The target is Mediator-associated protein 3 from Brassicaceae, possibly a single domain of it.

Target sequence: MEEVAREEVEIDKDLRRKIKKTVKKILESSNLYKITEIKAREEASLKLDLDLSQDPYKVIVKEEVENFLEEAVKLIGNKLAMLPKRIESTSI

Starting antibody Fv, numbered sequentially along each chain: VH: EVQLVQSGAEVKKPGSSVKVSCKASGGSFSRNYISWVRQAPGQGLEWMGVILIKFGLANYAQKFQGRVTITADESTSTAYMELSSLRSEDTAVYYCARDGDGVVFFPLAEYWGQGTLVTVSS VL: NFMLTQPHSVSESPGKTVTISCTRSSGKIENFAVQWYQQRPGSAPTTVIYDDTKRFSGVPDRFSGSIDSSSNSASLTISGLKTEDEADYYCQSGGEEPLNLVFGGGTKLTVL

A model of the two together, with the target as the first chain:
């Protein structure tokens, strides 16, 4: 059944990519010990001059935050001695 | 509305294990963290660990490392905390807590279960 | 490991203002989000303040949170104290590793 495709408002795939890329850049330069999904969405909204607080944009932002978290947790779980690089990028 | 219902009180002997359940209703279970926090009689709150349900990943406070296991079952919307090698000082109320809208690296404990009393006595 | 230190107890009269402090032993407190919880006797904790200063839904605006970088502390301020505010209050913040949390020791607020 095509429920997922039917239930989502279709948006331009280039815009979807742009939103994800913008959110990823914000998270990469953020203090992950302080930043919330709401703050990241607000910053992305300003950078894109687009209100991302409504669907389908809100879901796209949430998905990218979840993807970013998954990657960050994997890096920490692998114990690759990369903790100094992550720690150095935060204002600890 | 998010609600967390925990399993009933338990009485355990030293050296045994306990497994407390936390059933969630409302919202998406897989998109959340579940934390476990305990409180000994007359004492403060003590964080035990967390599970990131979407990724199946858990992290534990150093004090409990090696004795605690936190898991989740998406099919039943239930999280579990198992504490082994019980001692009398493990007598406490055990809470599960679910995040809401919070910090990317830190689950916020916005919704709390009712608590489960675990008594360890010989 | 780090600690969050709170006074054991504070007391004040109805209608007055009280401030509960939460001092972080290592790492700069402004770099880690701070939450505050209220716990009445026999009940589970409830959230009062999150993200340093934001009130949780349904929390009166007489509750406020703040950060003081110079003393490396957070504060919960309750103005216009009511007898119903009598409870234990806990601050909470994150450790220097992800997915690691610490609670303060708790403060018993008495409203006399």
């Amino acid at each position: 059944m095509e429920e997922v495709a039917r239930e989502e408002v279709e948006i331009d795939k280039d815009l979807r990519r742009k939103i994800k890329k913008t959110v990823k850049k914000i998270l990469e330069s953020s203090n992950l010990y302080k930043i919330t999904e709401i703050k990241a969405r607000e910053e992305a909204s300003l950078k894109l001059d687009l209100d991302l607080s409504q669907d389908p944009y809100k879901v796209i932002v949430k998905e990218e935050v979840e993807n970013f978290l998954e990657e960050a947790v994997k890096l920490i779980g692998n114990k690759l001695a990369m903790l100094p690089k992550r720690i150095e990028s935060t204002s600890i | 509305e998010v609600q967390l219902v925990q399993s009933g009180a338990e009485v355990k002997k030293p050296g045994s294990s306990v497994k407390v359940s936390c059933k969630a209703s409302g919202g998406s279970f897989s998109r959340n963290y579940i934390s476990w926090v305990r409180q000994a009689p007359g004492q403060g709150l003590e964080w035990m660990g967390v599970i990131l349900i979407k990724f199946g990943l858990a992290n534990y406070a150093q004090k409990f490392q090696g004795r605690v296991t936190i898991t989740a079952d998406e099919s039943t919307s239930t999280a579990y905390m198992e504490l082994s090698s019980l001692r009398s000082e493990d007598t406490a109320v055990y809470y599960c807590a679910r995040d809401g809208d919070g910090v990317v690296f830190f689950p916020l404990a916005e919704y709390w279960g009712q608590g489960t009393l675990v008594t360890v006595s010989s | 490991n780090f600690m969050l230190t709170q006074p054991h107890s504070v007391s004040e009269s109805p209608g007055k203002t009280v401030t509960i402090s939460c001092t972080r032993s290592s790492g700069k407190i402004e770099n880690f989000a701070v939450q505050w919880y209220q716990q009445r006797p026999g009940s589970a904790p409830t959230t009062v303040i999150y993200d340093d200063t934001k009130r949780f839904s349904g929390v009166p605006d007489r509750f406020s949170g703040s950060i003081d970088s110079s003393s490396n502390s957070a504060s919960l301020t309750i103005s216009g104290l009511k007898t119903e505010d009598e409870a234990d209050y806990y601050c909470q913040s994150g450790g220097e590793e992800p997915l690691n949390l610490v609670f303060g020791g708790g403060t018993k607020l008495t409203v006399l």

Every structure and outcome described here is a computed prediction, not a measurement.

## Light-chain E97I

The complex bearing light-chain E97I is predicted to be about as tight as that of the starting design, the first running best. In CDR-L3, Glu97 only grazes target Tyr33. The isoleucine rests against target Ile87, and heavy-chain Phe105 reaches target Ile76, but these nonpolar contacts bring no evident benefit. The mutation is not kept.

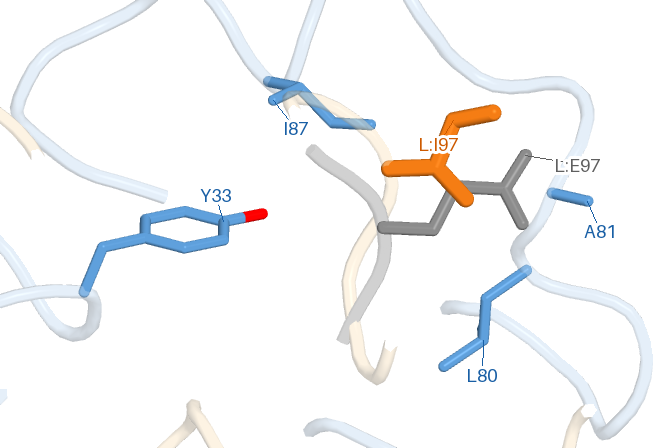
Light-chain E97I, with the old side chain gray, the new one orange, and target Tyr33, Leu80, Ala81 and Ile87 blue. These views use one predicted model apiece and draw its polar contacts as dashes; some don't hold up in repeat predictions, and the text doesn't count them.

## Heavy-chain Y33W+F106P

Heavy-chain Y33W+F106P yields a binder expected to grip about as firmly as the running best, which stands. In CDR-H1, tryptophan gives up the tyrosine's contact with target Leu69, while in CDR-H3, proline lies against target Tyr33 as phenylalanine did. The pose shifts, adding a backbone hydrogen bond from heavy-chain Gly102 to target Glu37 but removing packing by heavy-chain Asp101 and Val103. Gains and losses may cancel.

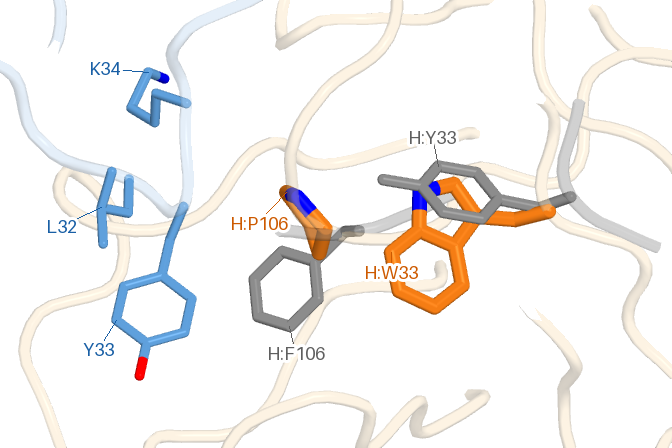
Heavy-chain Y33W+F106P with target Leu32, Tyr33 and Lys34, the old binder overlaid on the new pose.

## Heavy-chain F106P + light-chain D52K

Heavy-chain F106P + light-chain D52K weakens the predicted interaction and is set aside. In the running best, Phe106 touches target Tyr33, and Asp52 of CDR-L2 forms a salt bridge with target Lys34. The mutant cannot be placed reliably. Since F106P is tolerated in the previous pair, suspicion falls on D52K, which would set one positive charge against another.

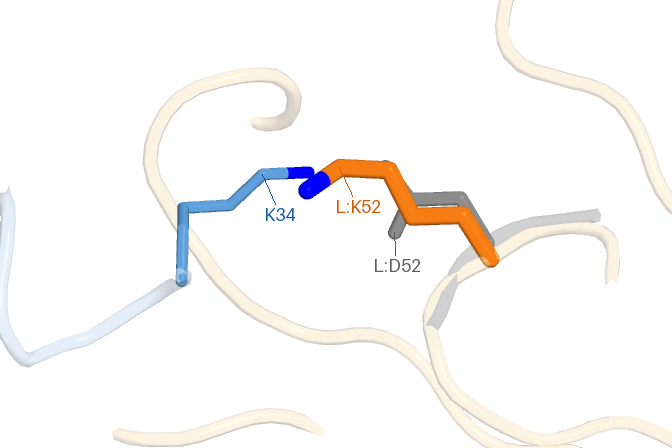
Light-chain D52K beside target Lys34, with the mutant overlaid on the earlier pose.

## Heavy-chain F55W+D101I

With heavy-chain F55W+D101I, the modelled complex is about as tight as the running best, and neither mutation is kept. In CDR-H2, Trp55 retains the phenylalanine's contact with target Glu70, adds a hydrogen bond to it and reaches target Glu66. In CDR-H3, Ile101 meets target Ile38 just as aspartate did. The contacts do not explain why the additions bring no gain.

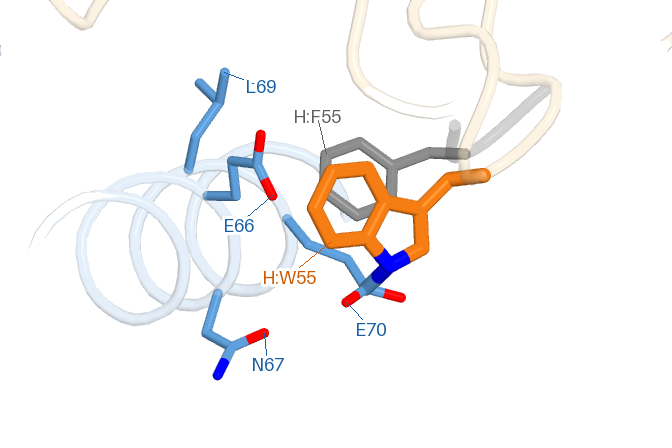
Heavy-chain F55W with target Glu66, Asn67, Leu69 and Glu70.

## Heavy-chain G102L + light-chain A33L

Heavy-chain G102L + light-chain A33L gives a binder predicted to grip more firmly, and it becomes the running best. Gly102 of CDR-H3 only brushes target Thr36 and Glu37, whereas leucine settles against target Leu69. In CDR-L1, the backbone hydrogen bond from Ala33 to target Tyr33 gives way to leucine packing against target Lys34.

As the pose shifts, light-chain Glu30 gains a backbone hydrogen bond to target Lys34, heavy-chain Val104 loses its bond to target Ile35, and heavy-chain Tyr33 leaves target Leu69. Added nonpolar burial plausibly outweighs the losses, though neither leucine can be credited alone.

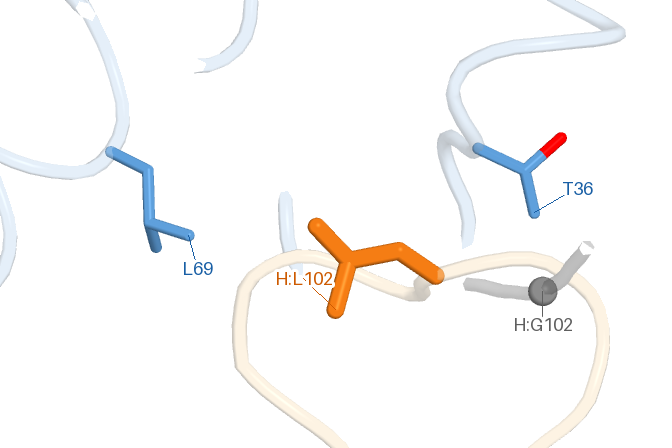
Heavy-chain G102L with target Thr36 and Leu69.

## Heavy-chain F105D

The thing to know about heavy-chain F105D is that it greatly weakens the predicted interaction. Phe105 of CDR-H3 sits among target Leu32, Tyr33, Ala72 and Ile76, its backbone hydrogen-bonded to that of Leu32. With aspartate, no dependable pose emerges. Removing the ring and burying a charge in this hydrophobic patch are probably both costly. Phenylalanine stays.

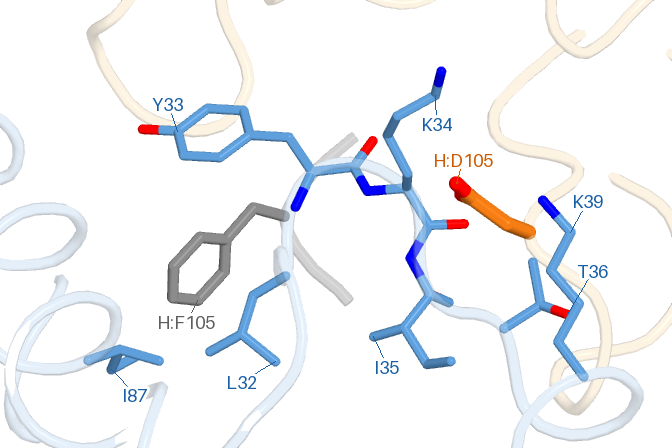
Heavy-chain F105D overlaid on the earlier pose, with target residues including Leu32, Tyr33, Lys34 and Ile35.

## Light-chain D52W+E96Y

The complex bearing light-chain D52W+E96Y is predicted to be looser than the running best, so the pair is dropped. Asp52 had paired with target Lys34, and Glu96 of CDR-L3 had made a backbone hydrogen bond to target Tyr33. The mutant's placement is too uncertain to assign contacts, but tryptophan cannot form a salt bridge, which may explain the decline.

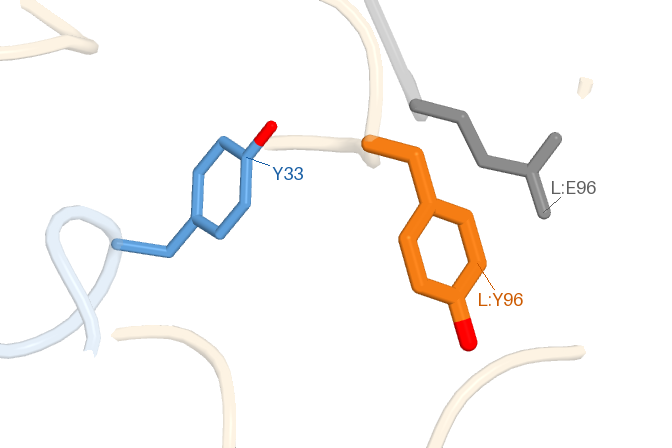
Light-chain E96Y with target Tyr33.

## Light-chain F32T+E96Y

Light-chain F32T+E96Y yields a binder expected to hold about as firmly as the running best, and is not kept. Phe32 of CDR-L1 and Glu96 both engage target Tyr33 beforehand. In the shifted pose, Thr32 merely skims target Lys34 and Tyr96 skims target Tyr33. Why these losses cost so little is unclear, but tolerance of E96Y here points to D52W as the previous mutant's likelier liability.

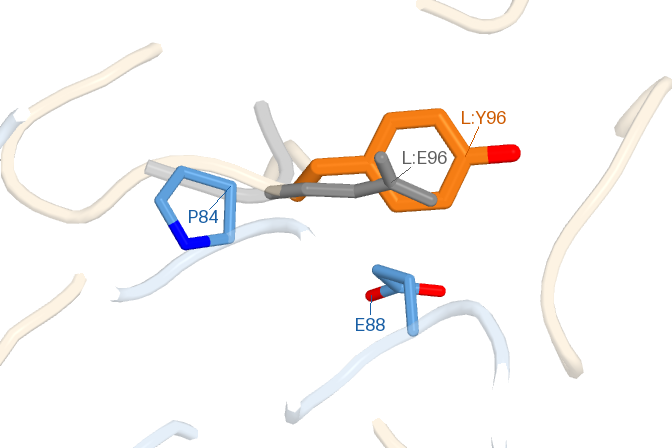
Light-chain E96Y with target Pro84 and Glu88.

## Heavy-chain V104L + light-chain P98I

Heavy-chain V104L + light-chain P98I leaves the computed strength of the interaction about the same, and the running best stands. Val104 of CDR-H3 touches target Leu32, while leucine, in a shifted pose, meets target Ile35, Thr36 and Val65. In CDR-L3, Ile98 keeps the proline's contact with target Ile76 but trades target Tyr33 for Asn78 and Leu80. The mutations could each be neutral or could offset one another.

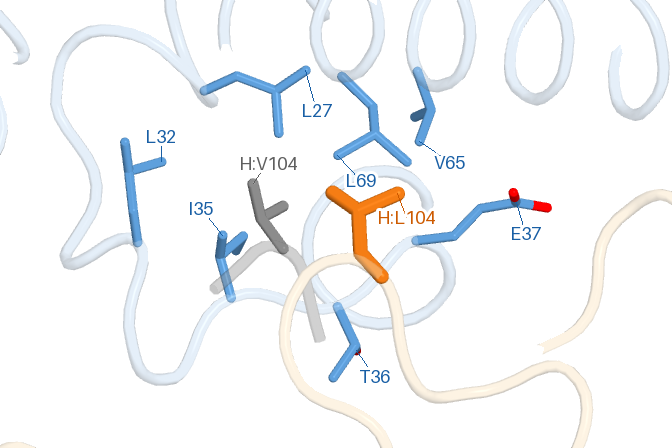
Heavy-chain V104L with target residues including Leu32, Ile35, Thr36 and Val65.

## Heavy-chain F105D + light-chain F32S

With heavy-chain F105D + light-chain F32S, the complex is predicted to be far looser than the running best, and the mutant is discarded. Both original rings lean on target Tyr33, and without them no convincing binding mode appears. F105D alone causes a large loss, so the serine need not be to blame.

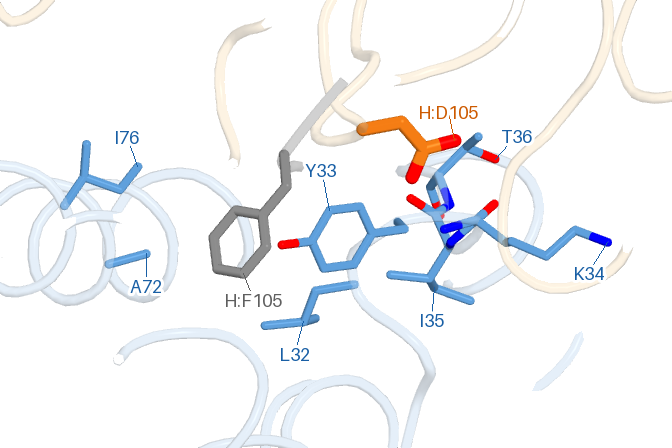
Heavy-chain F105D overlaid on the earlier pose, with target residues including Leu32, Tyr33, Ala72 and Ile76.

## Heavy-chain L57I + light-chain E97S

Heavy-chain L57I + light-chain E97S produces a binder whose predicted grip roughly matches the running best. The pose shifts, and Ile57 of CDR-H2 touches target Val73 where leucine touched target Ile76, exchanging one aliphatic partner for another. Ser97 makes a backbone hydrogen bond to target Tyr33, which glutamate scarcely reached, without apparent benefit. Neither mutation is carried forward.

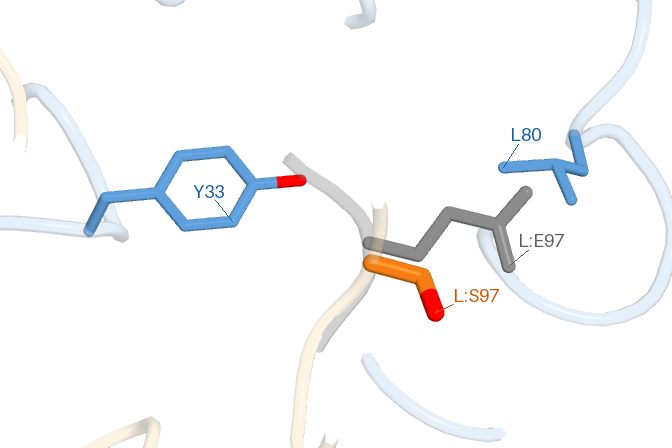
Light-chain E97S with target Tyr33 and Leu80, the old binder overlaid on the new pose.

## Heavy-chain F55Y

Heavy-chain F55Y leaves predicted binding essentially alone and is not retained. Either ring covers target Leu69, Glu70 and Val73, so the hydroxyl appears to add little. Elsewhere, heavy-chain Arg31 meets target Lys62 and heavy-chain Leu102 gains a backbone hydrogen bond with target Glu37, while heavy-chain Lys54 stops packing against target Glu66.

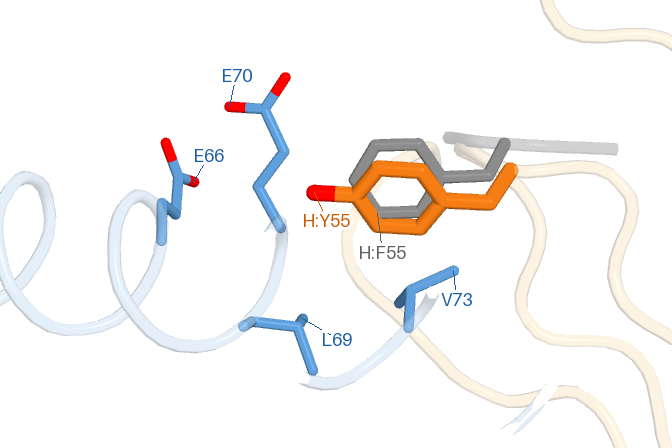
Heavy-chain F55Y with target Glu66, Leu69, Glu70 and Val73.

## Heavy-chain F55I+F106S

The complex bearing heavy-chain F55I+F106S is predicted to be far tighter, and this mutant becomes the running best. Ile55 rests on target Val73 and Lys74, where the ring covered target Leu69, Glu70 and Val73. Phe106 hardly reaches target Tyr33 in the preceding design, but serine hydrogen-bonds to that residue's backbone.

Heavy-chain Asp101 and Leu102 also gain hydrogen bonds to the backbone of target Glu37, although heavy-chain Lys54 loses its salt bridge with target Glu66. Smaller side chains may let CDR-H3 seat more closely, but their separate contributions are unknown.

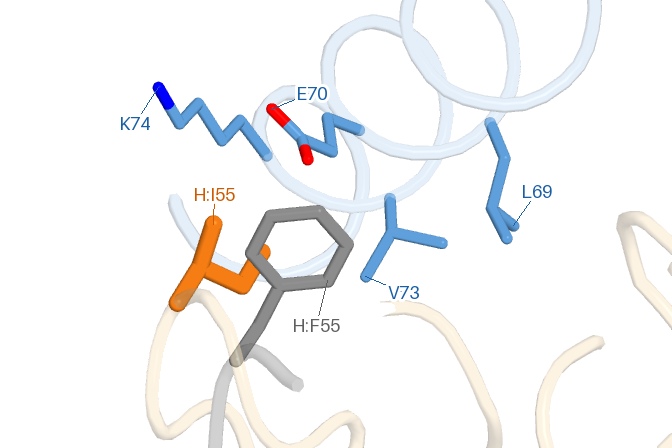
Heavy-chain F55I with target Leu69, Glu70, Val73 and Lys74.

## Heavy-chain S106Y + light-chain G95I

Heavy-chain S106Y + light-chain G95I yields a binder expected to grip less firmly than the running best, and is dropped. Tyr106 loses the serine's hydrogen bond and only grazes target Tyr33. Ile95 of CDR-L3 engages that residue no more than glycine did. The pose shifts, parting light-chain Glu96 from target Tyr33 and light-chain Leu99 from target Val73. Extra bulk at either site may displace the loops.

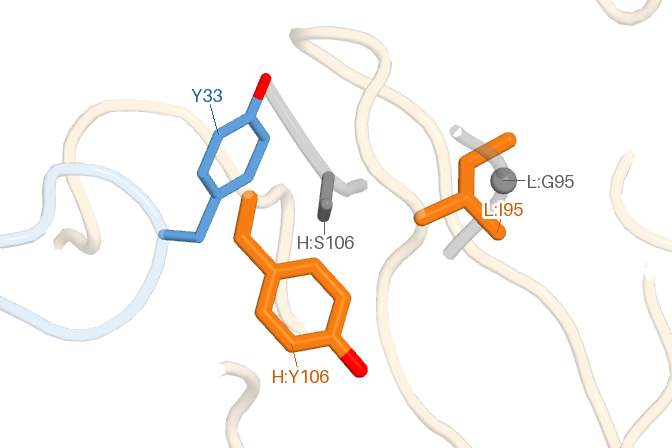
Heavy-chain S106Y + light-chain G95I with target Tyr33.

## Heavy-chain V104L

On its own, heavy-chain V104L strengthens the predicted interaction and joins the running best. Valine contacts only target Leu32. Leucine extends among target Leu27, Leu32, Ile35, Val65, Phe68 and Leu69, and restores the backbone hydrogen bond with Ile35. It apparently fills a hydrophobic pocket that valine leaves partly empty. Its earlier neutral showing may reflect the accompanying light-chain P98I, or the phenylalanines then at heavy-chain positions 55 and 106.

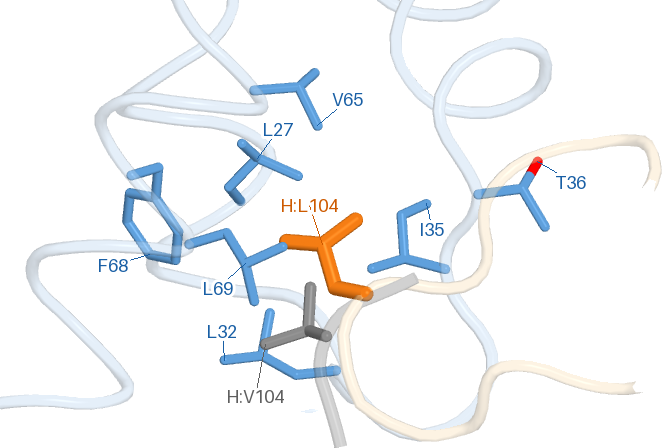
Heavy-chain V104L with target Leu27, Leu32, Ile35, Thr36, Val65, Phe68 and Leu69.

## Heavy-chain L104W + light-chain E97M

With heavy-chain L104W + light-chain E97M, the modelled complex is far looser than the running best, which stands. Tryptophan still meets target Leu27, Val65, Phe68 and Leu69 and adds Ala72, but loses target Leu32 and Ile35, including the backbone bond. Heavy-chain Asp101 also loses a hydrogen bond to target Thr36. Met97 lies against target Leu80, where glutamate only brushed target Tyr33. Since other changes at light-chain position 97 are tolerated, an oversized tryptophan is the likelier cause.

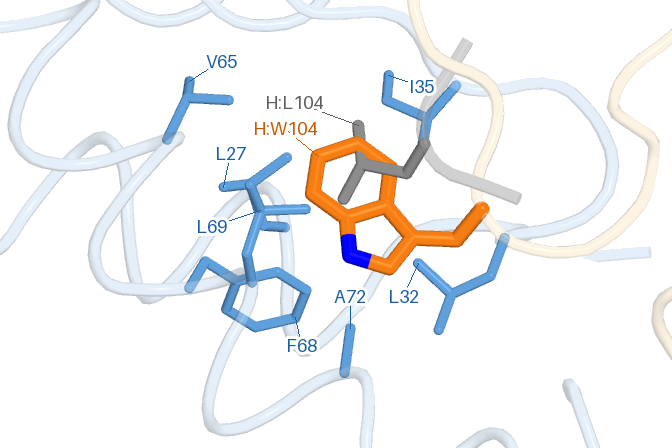
Heavy-chain L104W with target Leu27, Leu32, Ile35, Val65, Phe68, Leu69 and Ala72.

## What the predictions favor

The overall best design carries heavy-chain F55I+G102L+V104L+F106S and light-chain A33L. It has a confidently modelled interface and is predicted to bind far better than the start.

Final sequence: VH: EVQLVQSGAEVKKPGSSVKVSCKASGGSFSRNYISWVRQAPGQGLEWMGVILIKIGLANYAQKFQGRVTITADESTSTAYMELSSLRSEDTAVYYCARDGDLVLFSPLAEYWGQGTLVTVSS VL: NFMLTQPHSVSESPGKTVTISCTRSSGKIENFLVQWYQQRPGSAPTTVIYDDTKRFSGVPDRFSGSIDSSSNSASLTISGLKTEDEADYYCQSGGEEPLNLVFGGGTKLTVL

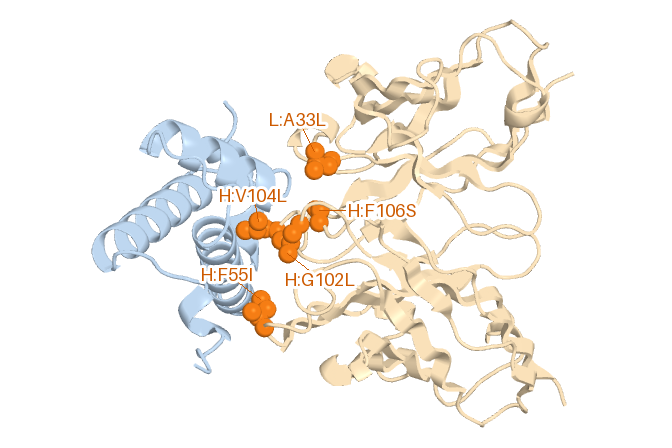
The whole final complex, with the target pale blue, the binder pale orange and side chains that differ from the start as orange spheres.

The predictions favor an interface carried by CDR-H3. Heavy-chain position 104 suits a leucine in the pocket around target Ile35 and Phe68, and position 105 a phenylalanine against target Leu32, Tyr33, Ala72 and Ile76. Both also hydrogen-bond to the target backbone, as do heavy-chain Asp101 and Leu102.

Around this core, aliphatic side chains at heavy-chain positions 55 and 57 cover the target helix from Glu66 to Val73. Heavy-chain Ile55 with a small, polar Ser106 is favored as a pair, as is heavy-chain Leu102 with light-chain Leu33. Complementary charges join heavy-chain Arg31 to target Glu66 and light-chain Asp51 to target Lys39.

The clearest thing to avoid is aspartate at heavy-chain position 105. Paired mutations also argue against tryptophan at heavy-chain 104, added bulk at heavy-chain 106 together with light-chain 95, and lysine or tryptophan in place of light-chain Asp52. Extra peripheral contacts often earn nothing; the predictions favor side chains that fit the hydrophobic surface while preserving the backbone hydrogen bonds of CDR-H3.